The target was an ASCH domain-containing protein from Enterobacterales: MQQLTLVPRLMPAVRSGEKTSTIRWQEGDITMGPLRLVNQHDETDAVIVWVTQVDTLRLSEVAATLGKQEEWPDEVLLEGMREHYPEIRLSSEVQLITHLTPAETLQKLTKQ

The starting binder was a nanobody, numbered here sequentially along its chain: EVQLVESGGGLVQAGGSLRLSCVASGITRGLLFMAWYRQPPGNERDWVATILDEYTKYADSVKGRFTVSRDNAKNTLYLQMNSLEPEDTATYYCWDFEEEIWGQGTLVTVSS

This is the structural model for those sequences.
């Protein structure tokens, strides 16, 4: 199963279904299907989500793609991303990974 | 090598209870995404219950009577079966969604 690490503070938002996307830079390819999101400090603390869409686009285009232009002006988005990728730029090509909530993922994988 | 070993099956009278165990070996990541299935004599394997992180889902035929749980310290998945009916007679299997493996099964016989 493909996996990505996640900072511990974001695990609750993914678990609750509040967070349903992640932006990755230079971390390898993610495909549609199941994805294990793992606490970077605890491999037993993880959640499985179903990836529904993977977009490759410039960081500057992400807010518009998600309909979050008012919430994520360039400076806010760049500042947030630089906490994880210090050299990232608005022109950097990223993967925008969209996924179901854990509850929706359970529903999808238990439908027959 | 990863293995799942079910236990706790046996003969029980209708209205009784059993607790099944599925001990996982060779898994260090925890038991995040697991299920119970059952195969009635002469029939196909049917889904019983699934656990994904803190979320659970049950087949309609067992809702309110069966409870899935896990103990990460013992690397063990449980199925508590209450108010057993003759129609619950089956070999019960655990399934790990991440390893894509079955246990050997444990037989439950519910007599009227």
């Amino acid at each position: 199963m493909q996996q990505l690490t996640l900072v511990p503070r974001l695990m609750p938002a993914v678990r609750s279904g509040e967070k349903t996307s992640t932006i990755r830079w230079q971390e390898g390819d993610i495909t549609m299907g199941p994805l294990r999101l793992v606490n970077q400090h605890d491999e037993t603390d993880a959640v499985i989500v179903w990836v529904t869409q993977v977009d490759t686009l410039r960081l500057s285009e992400v807010a518009a793609t998600l309909g979050k232009q008012e919430e994520w002006p360039d400076e806010v988005l760049l500042e947030g991303m630089r906490e994880h990728y210090p050299e990232i730029r608005l022109s950097s090509e990223v993967q925008l990974i969209t996924h179901l909530t854990p509850a929706e993922t359970l529903q999808k994988l238990t439908k027959q | 090598e990863v293995q799942l070993v079910e236990s706790g099956g046996g003969l029980v009278q209708a209205g009784g209870s059993l607790r099944l165990s599925c001990v996982a070996s060779g898994i260090t990541r925890g038991l995040l995404f697991m299920a119970w299935y059952r195969q009635p004599p002469g029939n196909e394997r049917d889904w019983v219950a699934t656990i994904l992180d803190e979320y659970t889902k049950y087949a309609d035929s067992v809702k309110g009577r069966f409870t899935v749980s896990r103990d990460n310290a013992k690397n063990t998945l449980y199925l508590q079966m209450n108010s057993l009916e003759p129609e619950d007679t089956a070999t019960y299997y655990c399934w790990d969604f991440e390893e894509e493996i079955w246990g050997q099964g444990t037989l439950v016989t519910v007599s009227s």

The site combined a strand carrying target residues Ala46, Val47 and Ile48 with a helical face running from Pro102 to Thr110. The binder covered this largely nonpolar surface with Leu32 and Phe33 from CDR1, Thr50, Leu52, Tyr55 and Lys57 from CDR2, and framework Trp47. Its Asp53 formed a salt bridge with target Arg15, and its Glu98, in CDR3, formed one with target Arg36. All structures and binding effects described here were computed, not measured, and may be mistaken.

The first step put methionine in place of Thr56 and tryptophan in place of Glu98, and was predicted to diminish binding greatly. Thr56 had only grazed target Leu106, whereas Glu98 had rested against target Met1 and Ile48 while pairing with Arg36. Tryptophan could not supply that negative charge, a plausible cost, but the variant had no reliable pose to inspect.

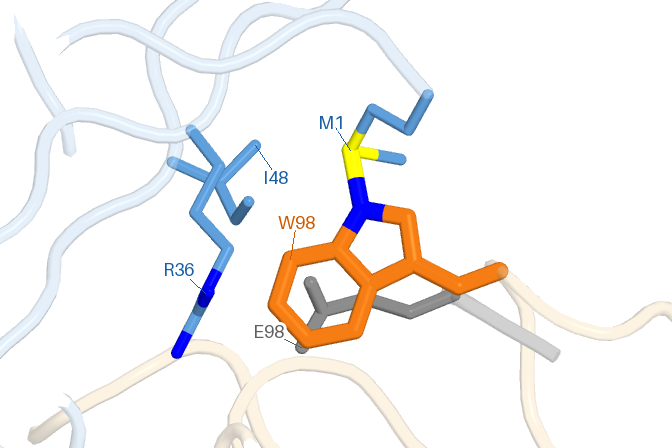
Tryptophan (orange) in place of Glu98 (gray), with target Met1, Arg36 and Ile48 in blue. These views use one predicted model apiece and draw its polar contacts as dashes; the text counts only contacts that most of the models share.

Aspartate in place of Glu54, together with isoleucine in place of Thr56, also diminished predicted binding. The original CDR2 residues had merely brushed target Arg15 and Leu106, respectively, and the variant could not be placed with confidence. Such faint contacts did not explain the loss.

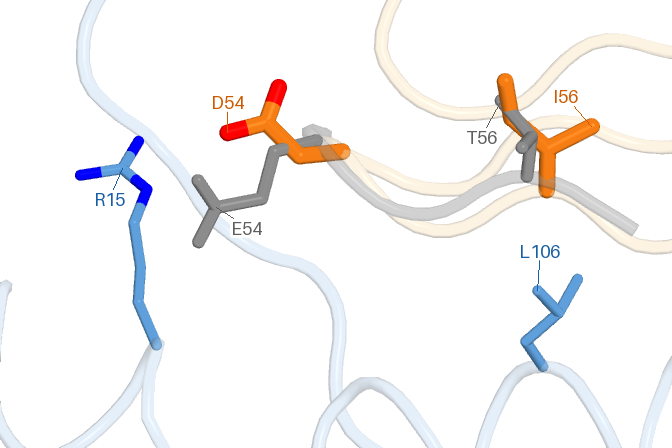
Aspartate in place of Glu54 and isoleucine in place of Thr56, near target Arg15 and Leu106.

With glutamine in place of Phe33 and serine in place of Leu52, predicted binding fell sharply. Both original side chains had lain against target Ile48, with Phe33 also reaching Leu109 and Leu52 reaching Thr105 and Leu106. No dependable pose emerged, probably because polar replacements suited this hydrophobic patch poorly.

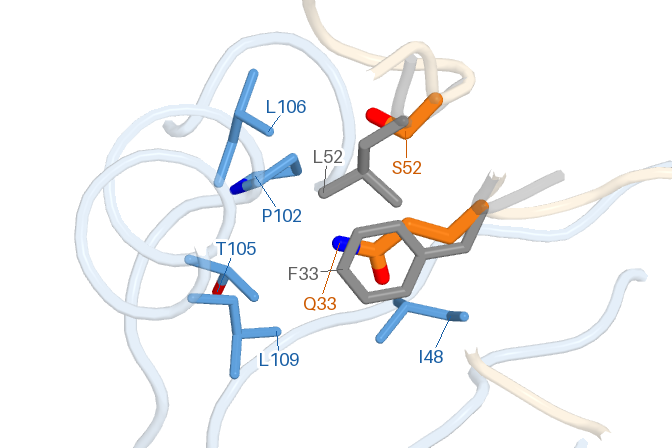
Glutamine in place of Phe33 and serine in place of Leu52, overlaid on the earlier pose beside target Ile48, Leu106 and Leu109.

The next step, histidine in place of Arg29 and glutamate in place of Tyr55, was predicted to diminish binding. Arg29 in CDR1 had touched the like-charged target Arg36, while Tyr55 had covered target Pro102 and Ala103 and hydrogen-bonded to the Arg15 backbone. A charge beside nonpolar residues may have outweighed any relief from repulsion, although the new arrangement was uncertain.

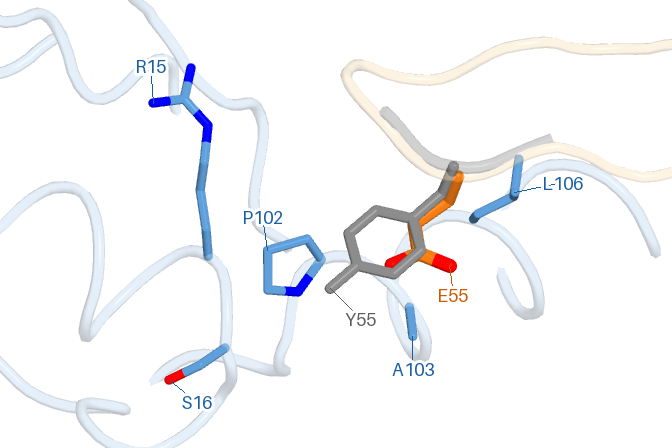
Glutamate in place of Tyr55, near target Arg15, Pro102 and Ala103.

Glutamine in place of Glu98, tried alone, diminished predicted binding and left the pose in doubt. Glutamine has nearly the shape of glutamate but lacks its charge, so this comparison suggested that the salt bridge to target Arg36 mattered beyond simple packing against Met1 and Ile48.

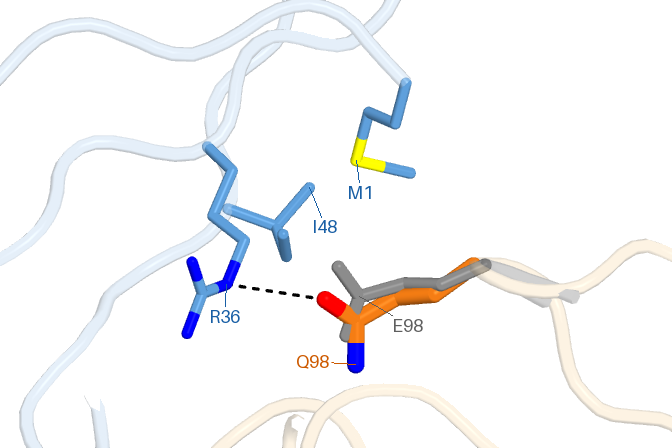
Glutamine in place of Glu98, beside target Met1, Arg36 and Ile48.

Tyrosine in place of Arg29 and serine in place of Asp53 were together predicted to diminish binding. The tyrosine still leaned on target Arg36, but the serine gave up the salt bridge to Arg15 and only skimmed the surface. Binder Glu54 took over that pairing, Leu52 reached target Pro102, and Leu32 left target Val47. The exchange apparently did not repay the losses.

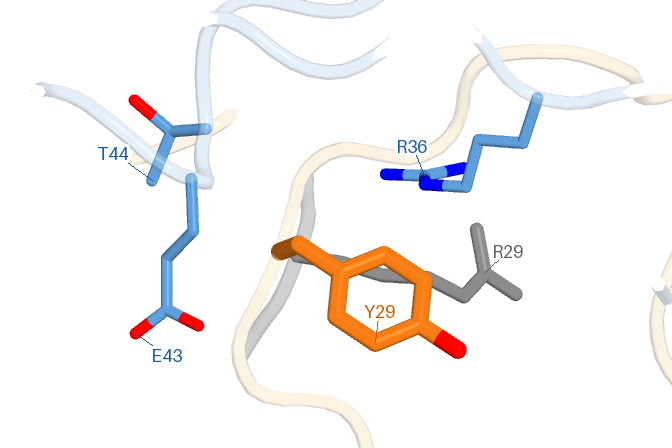
Tyrosine in place of Arg29, with target Arg36, Glu43 and Thr44.

A large drop in predicted binding followed from arginine in place of Phe33 and leucine in place of Glu98.

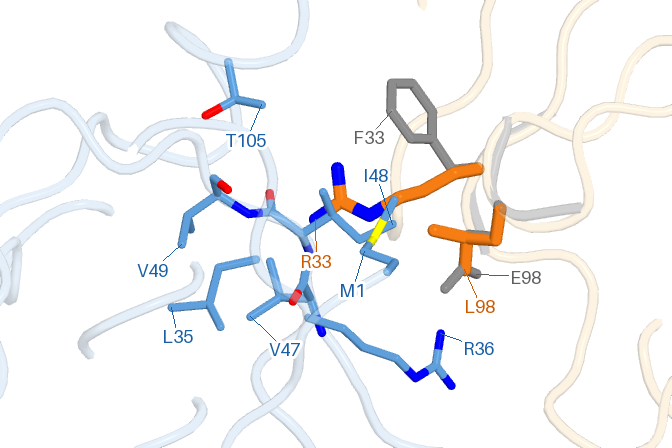
Arginine in place of Phe33 and leucine in place of Glu98, overlaid on the earlier pose near target Met1, Arg36 and Ile48.

Asparagine in place of Asp53 and leucine in place of Tyr55 were predicted to boost binding, and this variant replaced the starting sequence as the working design. Asn53 traded the salt bridge with target Arg15 for contact with Val47 and a hydrogen bond to the Ile48 backbone. Leu55 lost the tyrosine's hydrogen bond but kept a nonpolar cover over target Pro102 and Ala103, while binder Leu32 slipped off Val47. The original links to Arg15 thus seemed dispensable, though neither substitution could be credited alone.

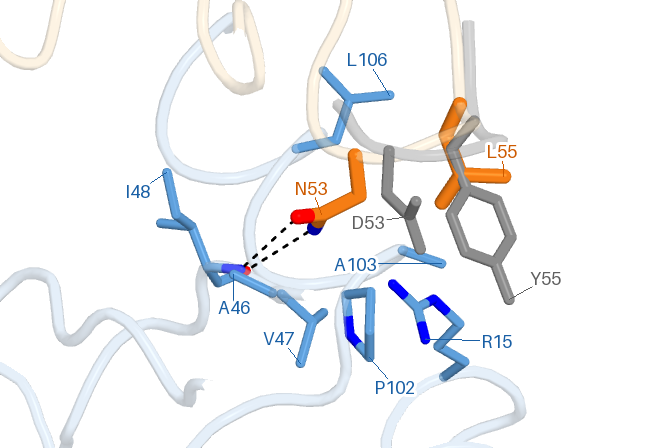
Asparagine in place of Asp53 and leucine in place of Tyr55, with target Arg15, Val47, Ile48, Pro102 and Ala103.

Isoleucine in place of Leu52 diminished predicted binding relative to the new working design. It retained target Ile48 and Leu106 but lost Thr105, and its neighbors shifted, with binder Thr50 leaving Leu106 and Leu55 moving from Pro102 to Leu106. The two side chains are equal in size, so branching closer to the backbone probably spoiled the fit.

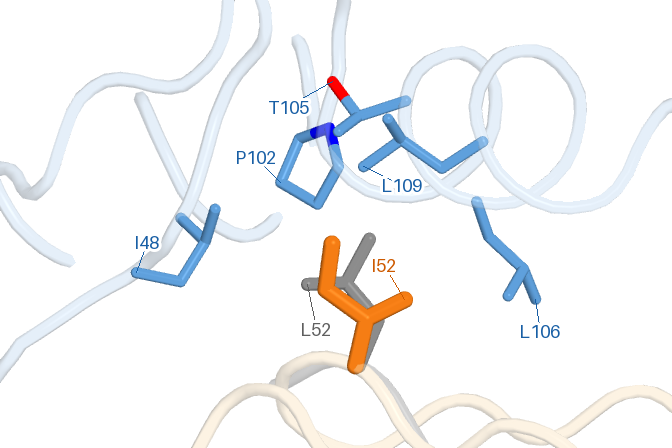
Isoleucine in place of Leu52, among target Ile48, Thr105 and Leu106.

Phenylalanine in place of Leu32 with serine in place of Thr50 was predicted to diminish binding markedly. The ring touched target Arg36 and Ala46 but missed Ile48, and the serine, lacking threonine's methyl group, scarcely reached target Leu106 and Thr110. Binder Lys57 also lost its hydrogen bond to Thr110. A new contact between binder Phe97 and target Leu109 evidently did not compensate.

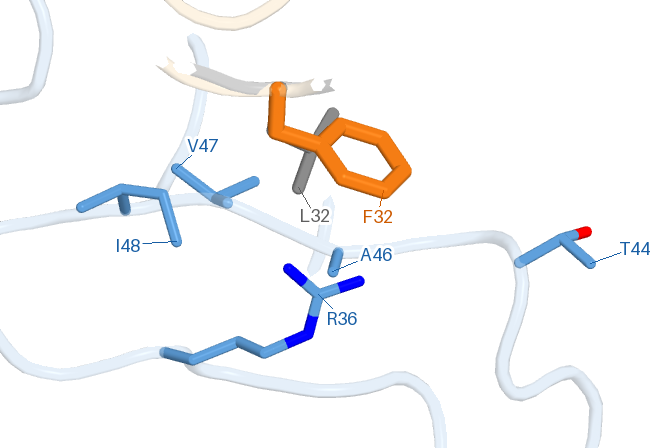
Phenylalanine in place of Leu32, near target Arg36, Ala46 and Ile48.

When isoleucine stood in place of Lys57 and histidine in place of Glu98, predicted binding diminished steeply. Lys57 had lain along the target helix, hydrogen-bonding to Gln107 and Thr110, and Glu98 had held target Arg36. Neither replacement kept a lasting contact, and the binder adopted a different pose, as might follow from releasing both polar anchors.

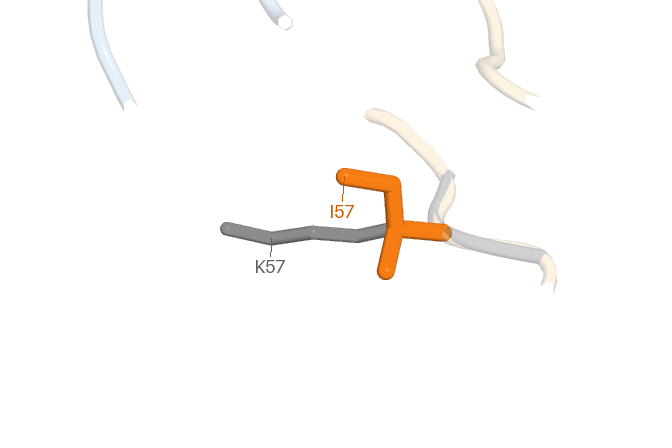
Isoleucine in place of Lys57, with the earlier binder superimposed on the new pose.

Tyrosine in place of Leu52 was enough by itself to diminish predicted binding severely. Leucine had fitted among target Ile48, Thr105 and Leu106, where a larger ring with a polar tip may have lacked room. No trustworthy pose was available to check that explanation.

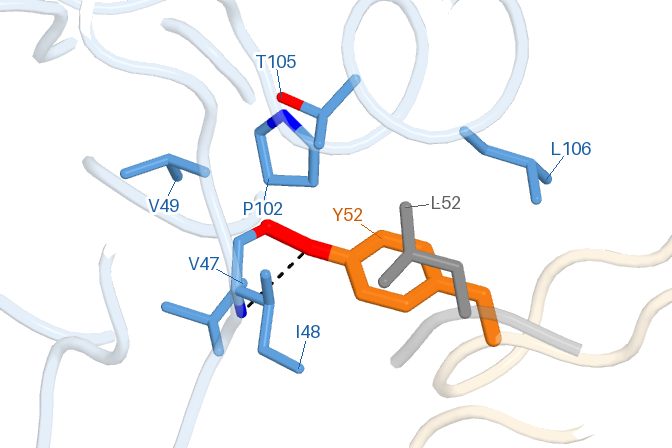
Tyrosine in place of Leu52, with target Ile48, Pro102, Thr105 and Leu106.

Leucine in place of Phe33 and serine in place of Thr56 boosted predicted binding, and both entered the working design. Leu33 kept the contacts with target Ile48 and Leu109, and Ser56 stayed at the fringe of Leu106. Elsewhere, binder Leu32 gained contact with target Arg36 and Asn53 lost its hydrogen bond to the Ile48 backbone. A smaller hydrophobic side chain may have seated more easily, but the contacts gave no clear reason for the gain.

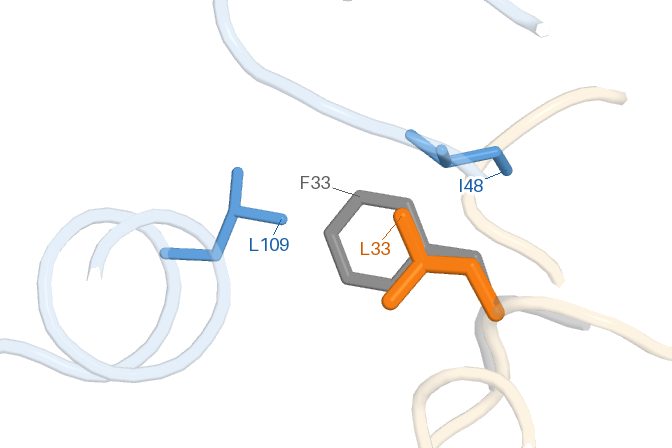
Leucine in place of Phe33, beside target Ile48 and Leu109.

Glycine in place of Glu54 and alanine in place of Lys57 were predicted to diminish binding. In the working design, Glu54 now formed a salt bridge with target Arg15, which glycine could not maintain. Alanine still touched target Leu106 but could not hydrogen-bond to Gln107 and Thr110. Either loss could have been responsible.

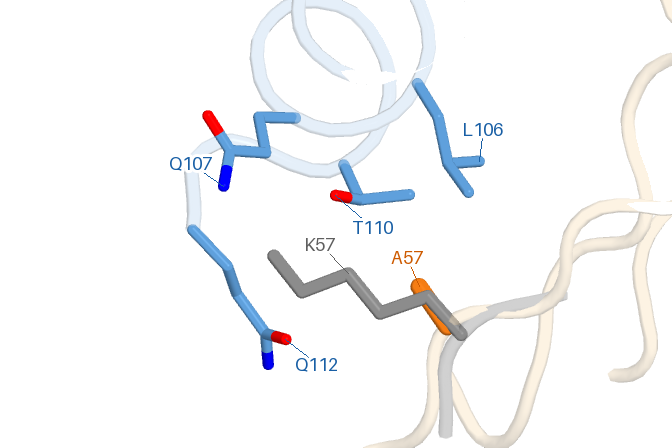
Alanine in place of Lys57, near target Leu106, Gln107 and Thr110.

Another step combined tyrosine in place of Arg29 with glycine in place of Glu54, and predicted binding again diminished. Tyr29 preserved both the packing against target Arg36 and the hydrogen bond to it from the binder backbone. The bridge to target Arg15 disappeared, a possible cause, even though binder Asn53 regained its bond to the Ile48 backbone.

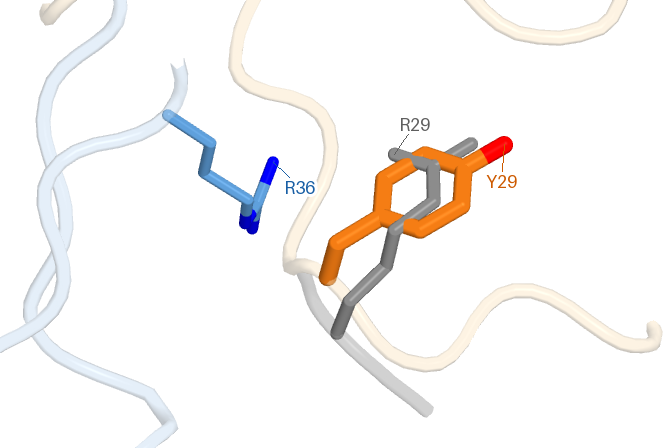
Tyrosine in place of Arg29, next to target Arg36.

Glutamine in place of Thr28 and tyrosine in place of Leu33, both in CDR1, were predicted to diminish binding. Position 28 remained in marginal contact with target Thr44, while Tyr33 reached target Met1 as well as Ile48 and Leu109. Binder Asn53 recovered its bond to the Ile48 backbone, but Leu55 parted from target Pro102. The bulkier ring may have disturbed the seating despite its wider reach.

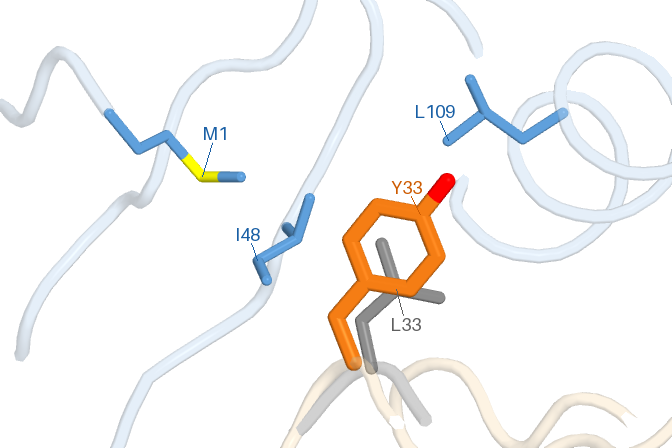
Tyrosine in place of Leu33, with target Met1, Ile48 and Leu109.

With phenylalanine in place of Asn53, binding was predicted to diminish. The ring kept contact with target Val47 and added Arg15, but binder Glu54 lost its salt bridge to that arginine. The new packing was probably worth less than the charge pair it displaced.

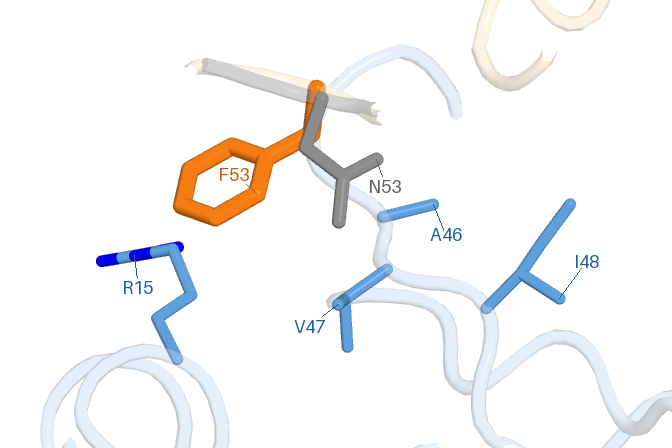
Phenylalanine in place of Asn53, near target Arg15 and Val47.

Proline in place of Leu32 was predicted to boost binding and was kept. Proline gave up target Arg36 and Ala46 while staying against Ile48. New hydrogen bonds joined binder Thr28 to target Glu43 and binder Asn53 to the Ala46 backbone. Because proline restricts backbone motion, it may have held CDR1 in a shape that suited the site.

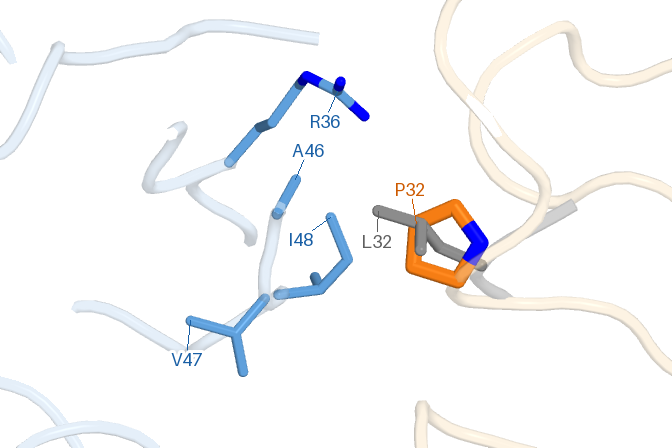
Proline in place of Leu32, with target Arg36, Ala46 and Ile48.

The best design overall therefore carried Pro32, Leu33, Asn53, Leu55 and Ser56. It had a confidently modelled interface and was predicted to bind far better than the starting nanobody.

Its sequence was: EVQLVESGGGLVQAGGSLRLSCVASGITRGLPLMAWYRQPPGNERDWVATILNELSKYADSVKGRFTVSRDNAKNTLYLQMNSLEPEDTATYYCWDFEEEIWGQGTLVTVSS

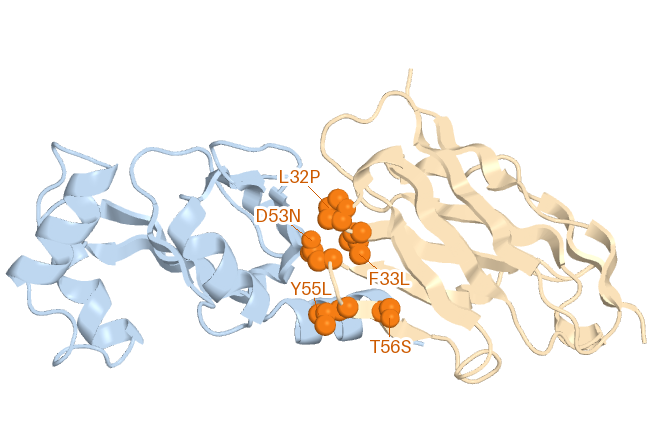
The final complex, with the target pale blue, the binder pale orange and the substituted side chains as orange spheres.

The predictions favored a compact hydrophobic center over target Ile48 and the neighboring helix: proline at binder position 32, leucine at 33 and 55, and especially leucine at 52, where even isoleucine fell short. Trp47, Thr50 and Phe97 completed the binder's cover of the helix. Around this center they favored a negative charge at 98 for target Arg36, lysine at 57 for target Gln107 and Thr110, and asparagine at 53 for the strand backbone. Glu54 also seemed worth retaining, although its bridge to target Arg15 was not among the final contacts. The predictions went against large rings at binder positions 32, 52 and 53, polar or charged side chains at 33, and every replacement tried for Glu98, though several of these lessons rested on paired substitutions. No variant that removed binder Arg29 was predicted to bind better, despite the nearby like charge. Overall, they favored modest, closely fitting nonpolar side chains with the surrounding polar anchors left intact.